Mutating a nanobody against the plasmid stabilization protein ParE

The starting design is a 124-residue nanobody (VHH) modelled against ParE, a plasmid stabilization system protein from an unclassified Roseateles. Every structure and outcome here comes from computational prediction, and none has been confirmed by experiment.

Target sequence: MKVAFSRVAQTELFDILIRIFHENPFAARKMRKEFFRKLSLLAFQPGLGTRGEDFETRETFVKGRYRIVYRVEDEVLWIARIIHTARLWPPG

Starting nanobody: QVQLVESGGGLVQAGGSLRLSCAASGRTEFTNTMGWFRQAPGKEREFVAAIDLYSGSTYYADSVKGRFTISRDNAKNTVYLQMNSLKPEDTAVYYCAANFVPFGIELPSQYIYWGQGTQVTVSS

Computed backbone of the complex, before any changes:
């Protein structure tokens, strides 16, 4: 299944990775790989996430810290948002 | 943010060759894909070629396969488009573009950063 990003989601992912990079470049590269691995898995099995607040969207998580909000339209996995879950899961 | 600067456009006769360059600067750490798009007057911007900077995989529009080659010089953060066997139909403004993900390679909507474009004119 093809993957496409909203402009907001691409910007959100970039901001996440740059913020991590300023603290630890190796951690940023590792997190990037984890995001892409999750997205490839979702493209293969889009039903892995849970239903979101809207009946047309689903959600999944990366490392319990980031929520990927997505939907499937016309055989395309559309990534709508990538947002930090700090309110719900602050690790420290 | 990433800045893209194209160069190498110009006027060339049909059958000729040109090499376009796109130099990237700024926060290029997470640039995954760089590509070329073109727009002729009265037409929509169309995909030409792209390269995944991590895997080295290359992608081409059917209309340019066998004639155009995309390549990179990682030391200079620069991508090249070698255009051979040029046709009048290749006349357009060529834009360099970049995005952060290995998805949606052929879609203009998936590219975040764009250069200002360089004119290529192929005369018959």

Residues are numbered sequentially along each chain, not by an antibody scheme. The nanobody's CDR1 lies on a helical surface, with R27 against target F14 and I18, E29 against target F21, and F30 among target L17, I18, F21 and A28. Binder N32 hydrogen-bonds to target R32, which also meets Y54 of CDR2.

In CDR3, F100 touches target F14, while V101, P102 and F103 cover a hydrophobic patch formed by strand residues V3 and F5 and helix residues F36 and L39. Binder Q110 lies along target A4 and F5 and hydrogen-bonds to F5 and Q10, and binder I112 rests against target R7 and Q10.

All mutations are in the nanobody. Each mutant is made from and compared with the parent, the best design up to that point.

1. How does F100V/E106D affect complex formation with the target? Prediction: it is essentially unaffected. In CDR3, the smaller V100 still reaches target F14 and also touches Q10, so an aromatic ring seems unnecessary here. Position 106 has no lasting contact with either acidic side chain. The parent stays.

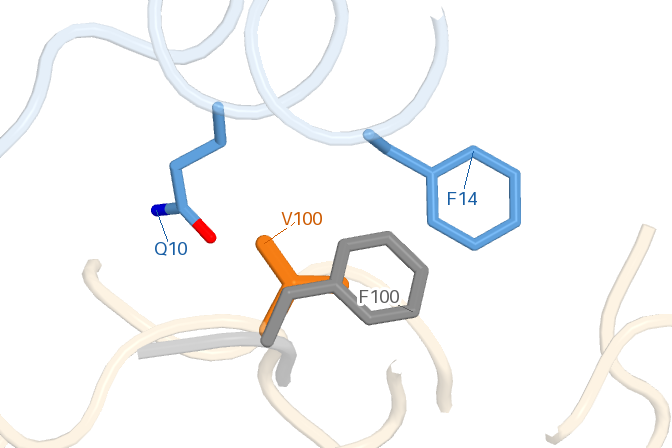
Binder F100V beside target Q10 and F14, with the old side chain gray, the new one orange and target residues blue. The close-ups each come from a single predicted structure, whose polar contacts are dashed; the text follows the consensus of the predictions, so the two can differ.

2. What is the binding outcome of F30Y/I112L? Prediction: a reduction. In CDR1, Y30 keeps target I18 and F21 and gains F14, but loses L17 and A28. Its hydroxyl may sit poorly in this nonpolar site. Binder L112 meets target R7 and Q10 as isoleucine does, though it cannot be cleared of blame. Neither mutation is kept.

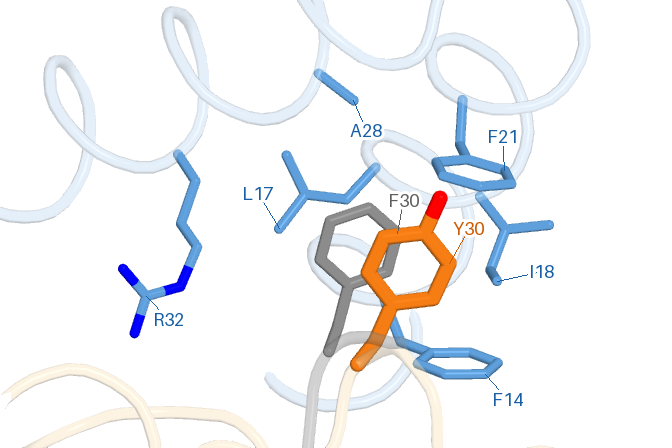
Binder F30Y with target F14, L17, I18, F21 and A28.

3. Is S109E beneficial, detrimental or neutral? Prediction: neutral. The CDR3 serine has no persistent contact, and glutamate only grazes target R7. Opposite charges could attract, but such a glancing approach apparently adds little. The parent is unchanged.

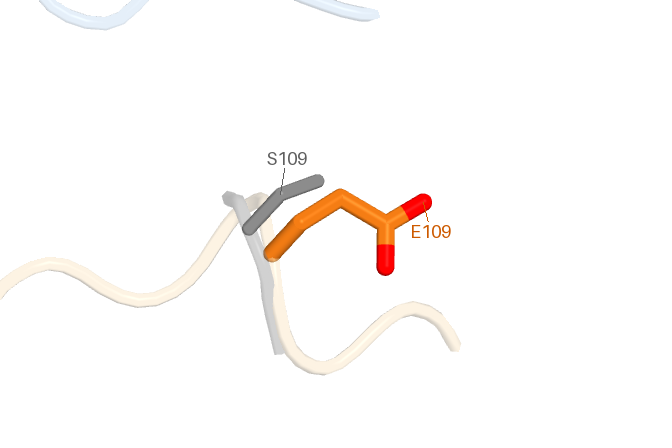
Binder S109E, with no target residue near enough to be drawn.

4. True or false: compared with the parent, F100L/Q110Y changes binding very little. Prediction: false; binding deteriorates. Binder L100 preserves the contact with target F14. Y110 keeps target A4 and the backbone bond to Q10, but leaves F5 and hydrogen-bonds to the backbone of V3 instead. Binder I112 also loses target R7. Glutamine may fit the strand edge better than the longer tyrosine, although that mutation is not tested alone. The parent stands.

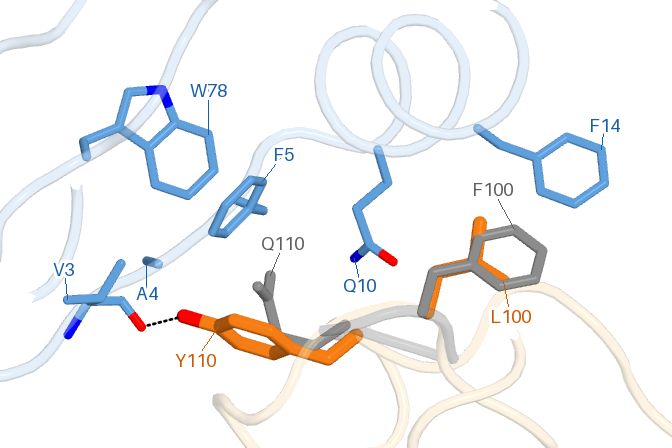
Binder Q110Y and F100L near target V3, A4, F5, Q10 and F14.

5. What does E29M/P102F do to complex formation? Prediction: it is strongly disfavoured. In the parent, binder E29 lies against target F21 and P102 against target F36. The mutant cannot be placed reliably, so its contacts are unknown. Losing proline could loosen CDR3, but either mutation might contribute. Both are discarded.

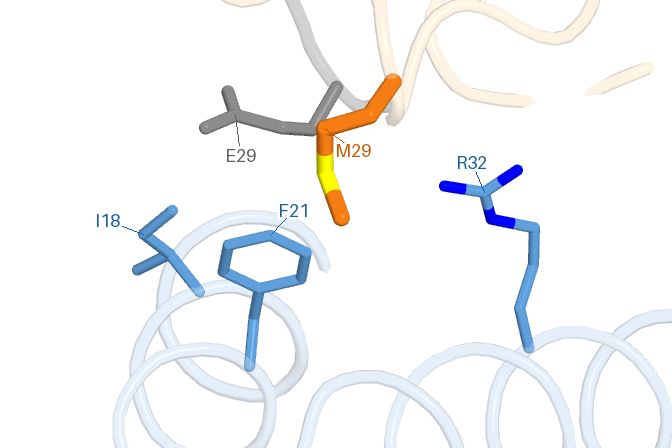
Binder E29M near target I18, F21 and R32.

6. What is the binding outcome of P102L/G104D? Prediction: a large reduction. The mutant has no dependable docking position. Leucine replaces the rigid proline at target F36, and aspartate puts a charge where glycine just brushes the nonpolar target V3. Either change could upset the shape of CDR3. The parent stays.

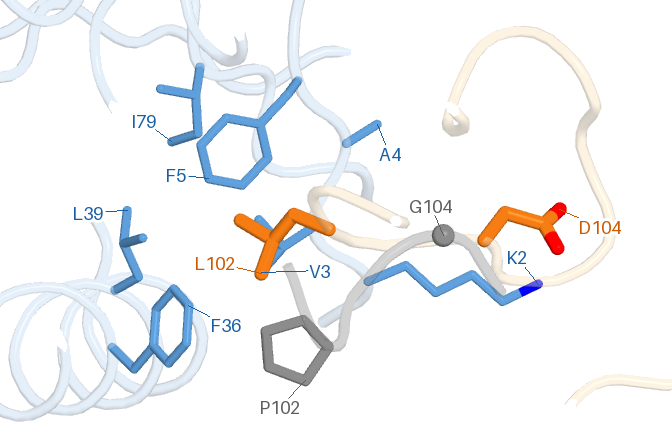
Binder P102L and G104D, overlaid on the parent's pose, near target V3, F5, F36 and L39.

7. Choose one label for F30N/I112Y: beneficial, detrimental or neutral. Prediction: severely detrimental. No trustworthy complex emerges. Small, polar asparagine seems a poor substitute for the ring lying among target L17, I18, F21 and A28, while tyrosine adds bulk beside target R7 and Q10. Their effects cannot be separated, and neither is kept.

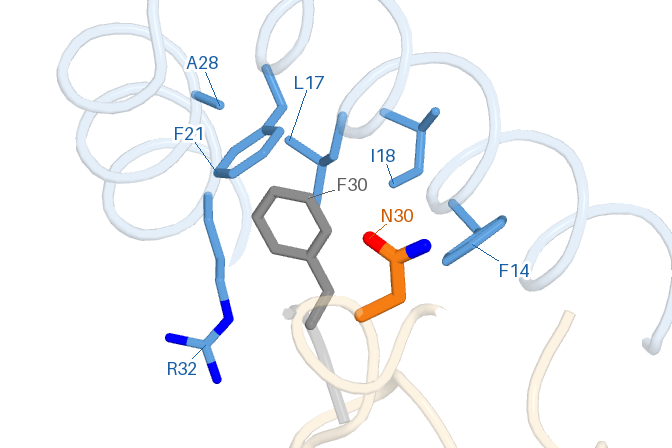
Binder F30N, overlaid on the parent's pose, among target L17, I18, F21 and A28.

8. True or false: F100V alone changes binding very little. Prediction: true. Where phenylalanine touches target F14, valine touches both F14 and Q10 and hydrogen-bonds to Q10 through its backbone. The extra contacts bring no net gain, perhaps only making up for the lost ring. The parent retains F100.

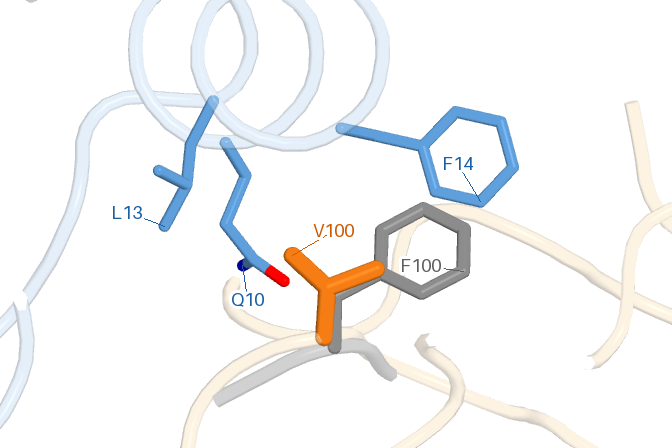
Binder F100V with target Q10, L13 and F14.

9. Predict the effect of V101M/F103L on complex formation. Prediction: it is heavily disfavoured. In the parent, V101 contacts target F5 and F36, and F103 contacts target V3, F5 and L39. Both replacements are hydrophobic, yet the mutant finds no convincing pose. Shape probably matters here, whether the branching at 101, the ring at 103 or both. The parent stands.

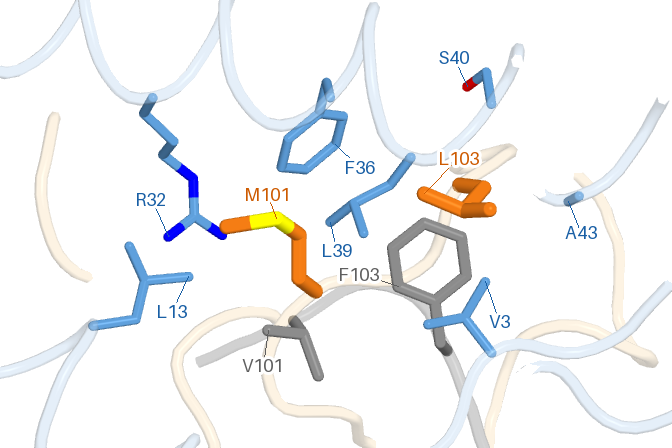
Binder V101M and F103L near target V3, L13, F36 and L39.

10. What happens to binding with N32V/Q110V? Prediction: a steep reduction. The mutant's placement is too uncertain to show contacts. Valine side chains cannot make the hydrogen bonds that binder N32 forms with target R32 and binder Q110 with the backbone of target F5. Losing either could explain the drop. Both amides stay.

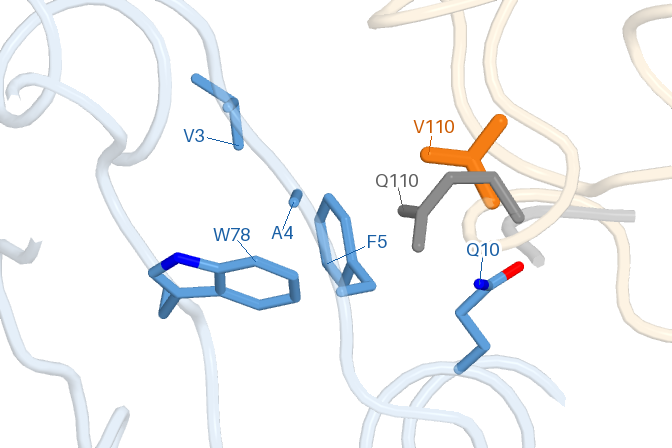
Binder Q110V beside target V3, A4, F5 and Q10.

11. Is F103H/G104L beneficial, detrimental or neutral? Prediction: detrimental. Binder H103 holds on to target V3 but loses F5 and L39. L104 spreads over target K2, V3 and A4, where glycine only skims V3, and binder Y54 gains a hydrogen bond to target R32. These gains may not offset having a smaller, more polar ring in the hydrophobic patch. The mutant is set aside.

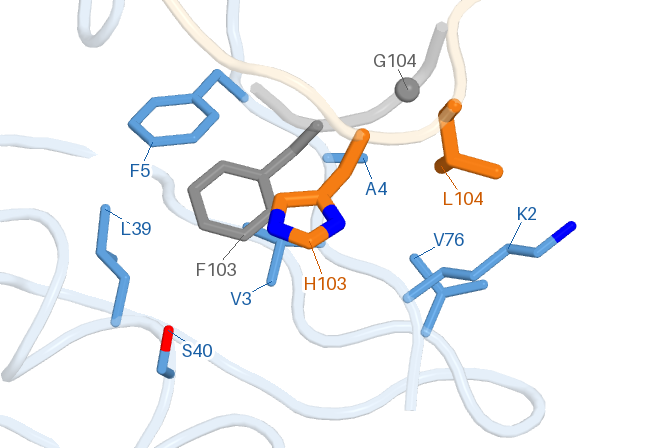
Binder F103H and G104L with target K2, V3, A4, F5 and L39.

12. True or false: P102M changes binding very little. Prediction: false; binding deteriorates sharply. This single mutation beside target F36 is enough to leave the complex without a reliable pose. Phenylalanine and leucine here accompany the same result in mutants 5 and 6. All three are hydrophobic, so proline probably supplies something they lack, such as a fixed bend or a compact fit. P102 stays.

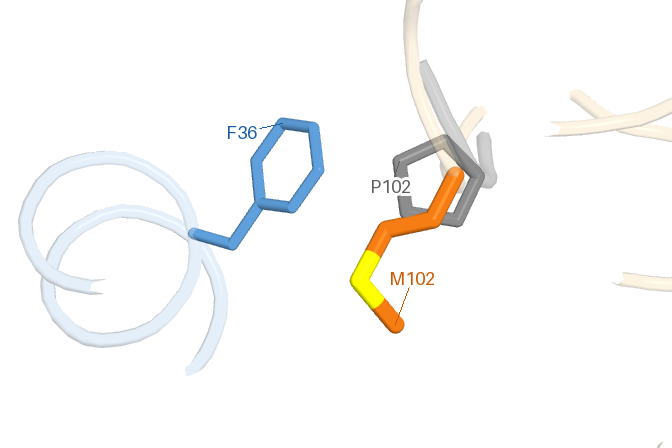
Binder P102M next to target F36.

13. How does F30L/N99F affect complex formation? Prediction: it is disfavoured. Binder L30 keeps target L17 and I18 and adds F14, but gives up F21 and A28. In CDR3, F99 presses against target F5 and Q10, whereas asparagine only brushes Q10. Binder N32 and F103 gain target F36, and binder G104 forms a backbone hydrogen bond with target V3. However, binder Q110 loses its bond to target Q10, and I112 loses target R7. The interface seems to shift, trading established contacts for less useful ones. The parent stays.

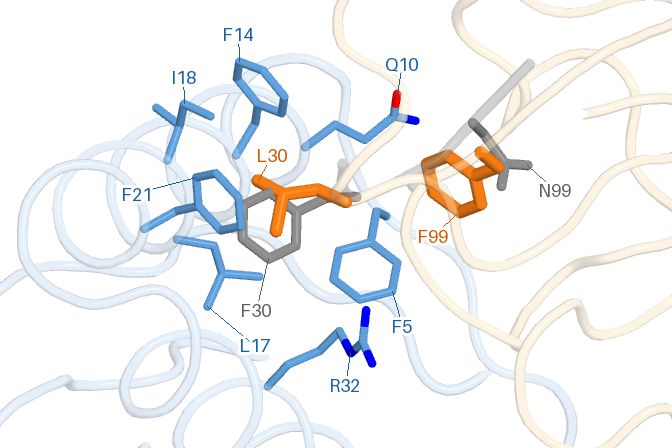
Binder F30L and N99F with target F5, Q10, F14, L17, I18 and F21.

14. What is the binding outcome of M34I/Y54F? Prediction: an improvement. Position 34 in CDR1 has no regular target contact before or after, and F54 in CDR2 lies against target R32 just as tyrosine does. The contacts do not explain the gain, and neither mutation can be credited alone. Both carry forward in the new parent.

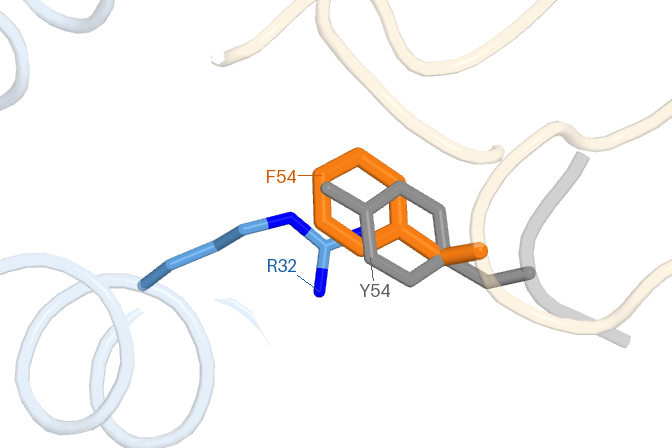
Binder Y54F beside target R32.

15. Choose one label for F30Y/Y111F: beneficial, detrimental or neutral. Prediction: strongly detrimental. In this parent, F30 contacts target L17, I18, F21, A28 and R32, while Y111 in CDR3 hardly reaches target R7. The mutant has no credible pose. F30Y also appears in mutant 2, which casts suspicion on its hydroxyl, though it is never tested alone. Neither mutation is kept.

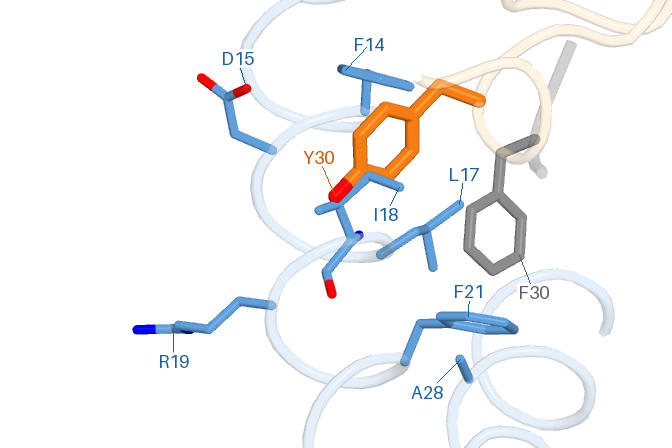
Binder F30Y, overlaid on the parent's pose, near target F14, L17, I18, F21 and A28.

16. True or false: F103Y changes binding very little. Prediction: false; binding improves. Tyrosine keeps the contacts with target V3, F5 and L39 and adds F36. No new hydrogen bond appears, so fuller coverage of the patch is the likelier reason. That fits the poorer showing of mutants with the smaller leucine or histidine here. Y103 joins I34 and F54 in the new parent.

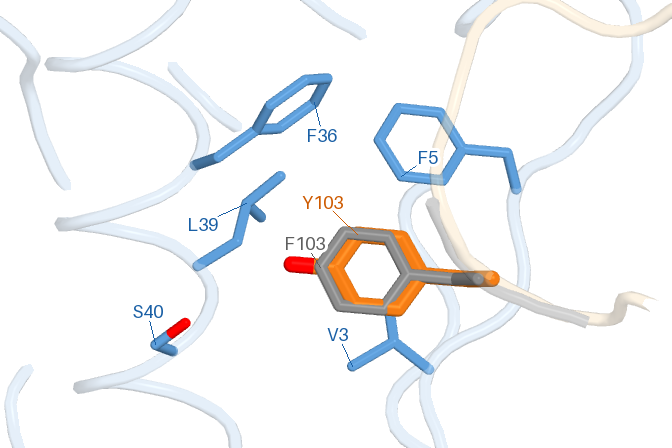
Binder F103Y among target V3, F5, F36 and L39.

17. Predict the effect of N32D on complex formation. Prediction: it is disfavoured. The hydrogen bond from binder position 32 to target R32 becomes a salt bridge, and binder N99 gains a hydrogen bond to target Q10. Both look helpful, so the contacts do not account for the loss. One possibility is that stripping water from the charged aspartate costs more than the bridge repays. N32 stays.

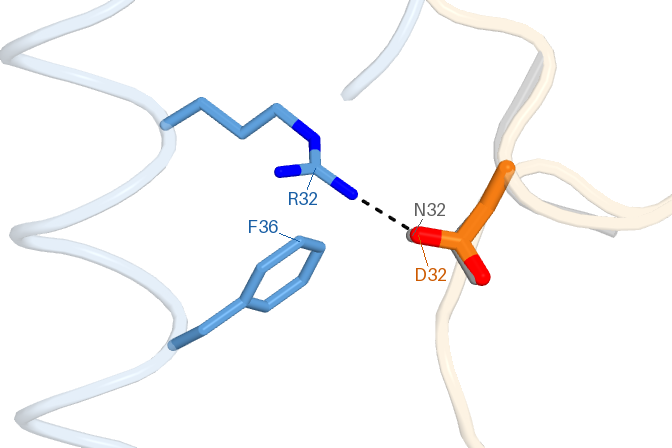
Binder N32D with target R32 and F36.

18. What is the binding outcome of V101I/L107E? Prediction: an improvement. In this parent V101 touches target F5, Q10 and F36. Isoleucine meets the same residues and may fill the space better while keeping valine's branching. Further along CDR3, L107 has no lasting contact, whereas E107 forms a salt bridge with K2 in a target loop. Either or both could help, and both pass into the new parent.

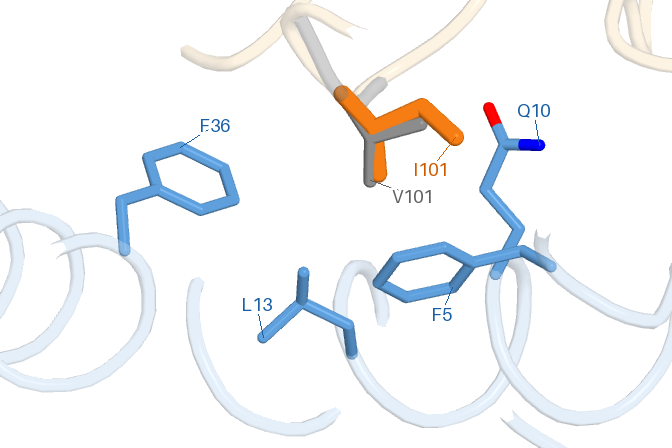
Binder V101I with target F5, Q10, L13 and F36.

19. Is N32D/I101V beneficial, detrimental or neutral? Prediction: markedly detrimental. Binder D32 again trades a hydrogen bond for a salt bridge to target R32, and V101 retains target F5, Q10 and F36. The drop exceeds that for N32D alone, hinting that isoleucine's extra carbon matters, although the two mutants have different parents. Neither mutation is kept.

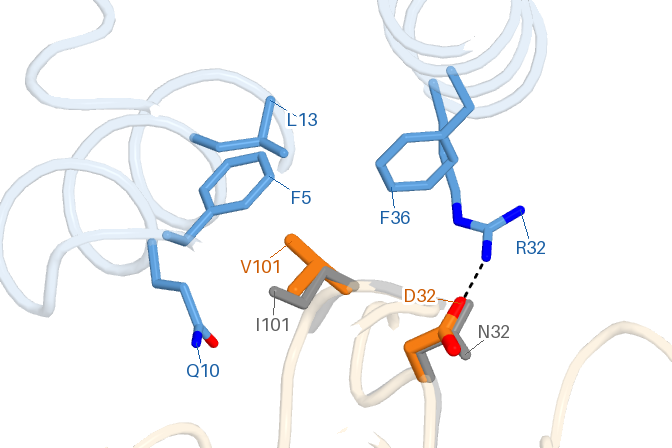
Binder I101V and N32D near target F5, Q10, R32 and F36.

The best design overall is mutant 18, which carries M34I/Y54F/V101I/F103Y/L107E. It is predicted to bind far better than the starting nanobody, and its interface is modelled with confidence.

Final nanobody: QVQLVESGGGLVQAGGSLRLSCAASGRTEFTNTIGWFRQAPGKEREFVAAIDLFSGSTYYADSVKGRFTISRDNAKNTVYLQMNSLKPEDTAVYYCAANFIPYGIEEPSQYIYWGQGTQVTVSS

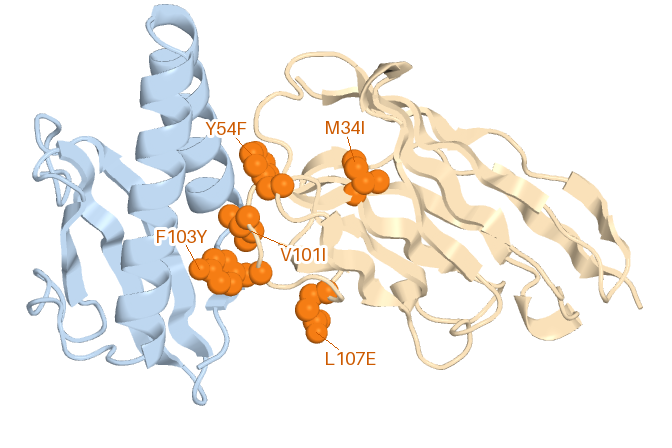
The whole final complex, with the target pale blue, the binder pale orange and side chains that differ from the start as orange spheres.

Against this target, the predictions favour close-fitting coverage of two hydrophobic surfaces. The patch formed by target V3, F5, F36 and L39 suits a branched residue at binder 101, probably isoleucine, followed by proline at 102 and a large aromatic ring at 103, where tyrosine outperforms phenylalanine. The helical site around target L17, I18, F21 and A28 appears to suit phenylalanine at binder 30, flanked by R27 and E29. Every mutant replacing F30 fares worse, though each carries a second mutation.

Around these surfaces, the models favour neutral amides: binder N32 for target R32, and binder Q110 for the strand backbone at target F5. The best design also sets F54 against target R32, I112 against target R7 and Q10, and E107 against target K2, although their separate contributions are unknown. Binder position 100 accepts phenylalanine or valine, and the changes tried at 106 and 109 make little difference.

The predictions argue against replacing P102, putting aspartate at 32, shrinking the side chain at 103, making position 30 smaller or more polar, or giving up Q110. They also caution against judging a mutation by its new contacts alone, since an added salt bridge can accompany either a gain or a loss.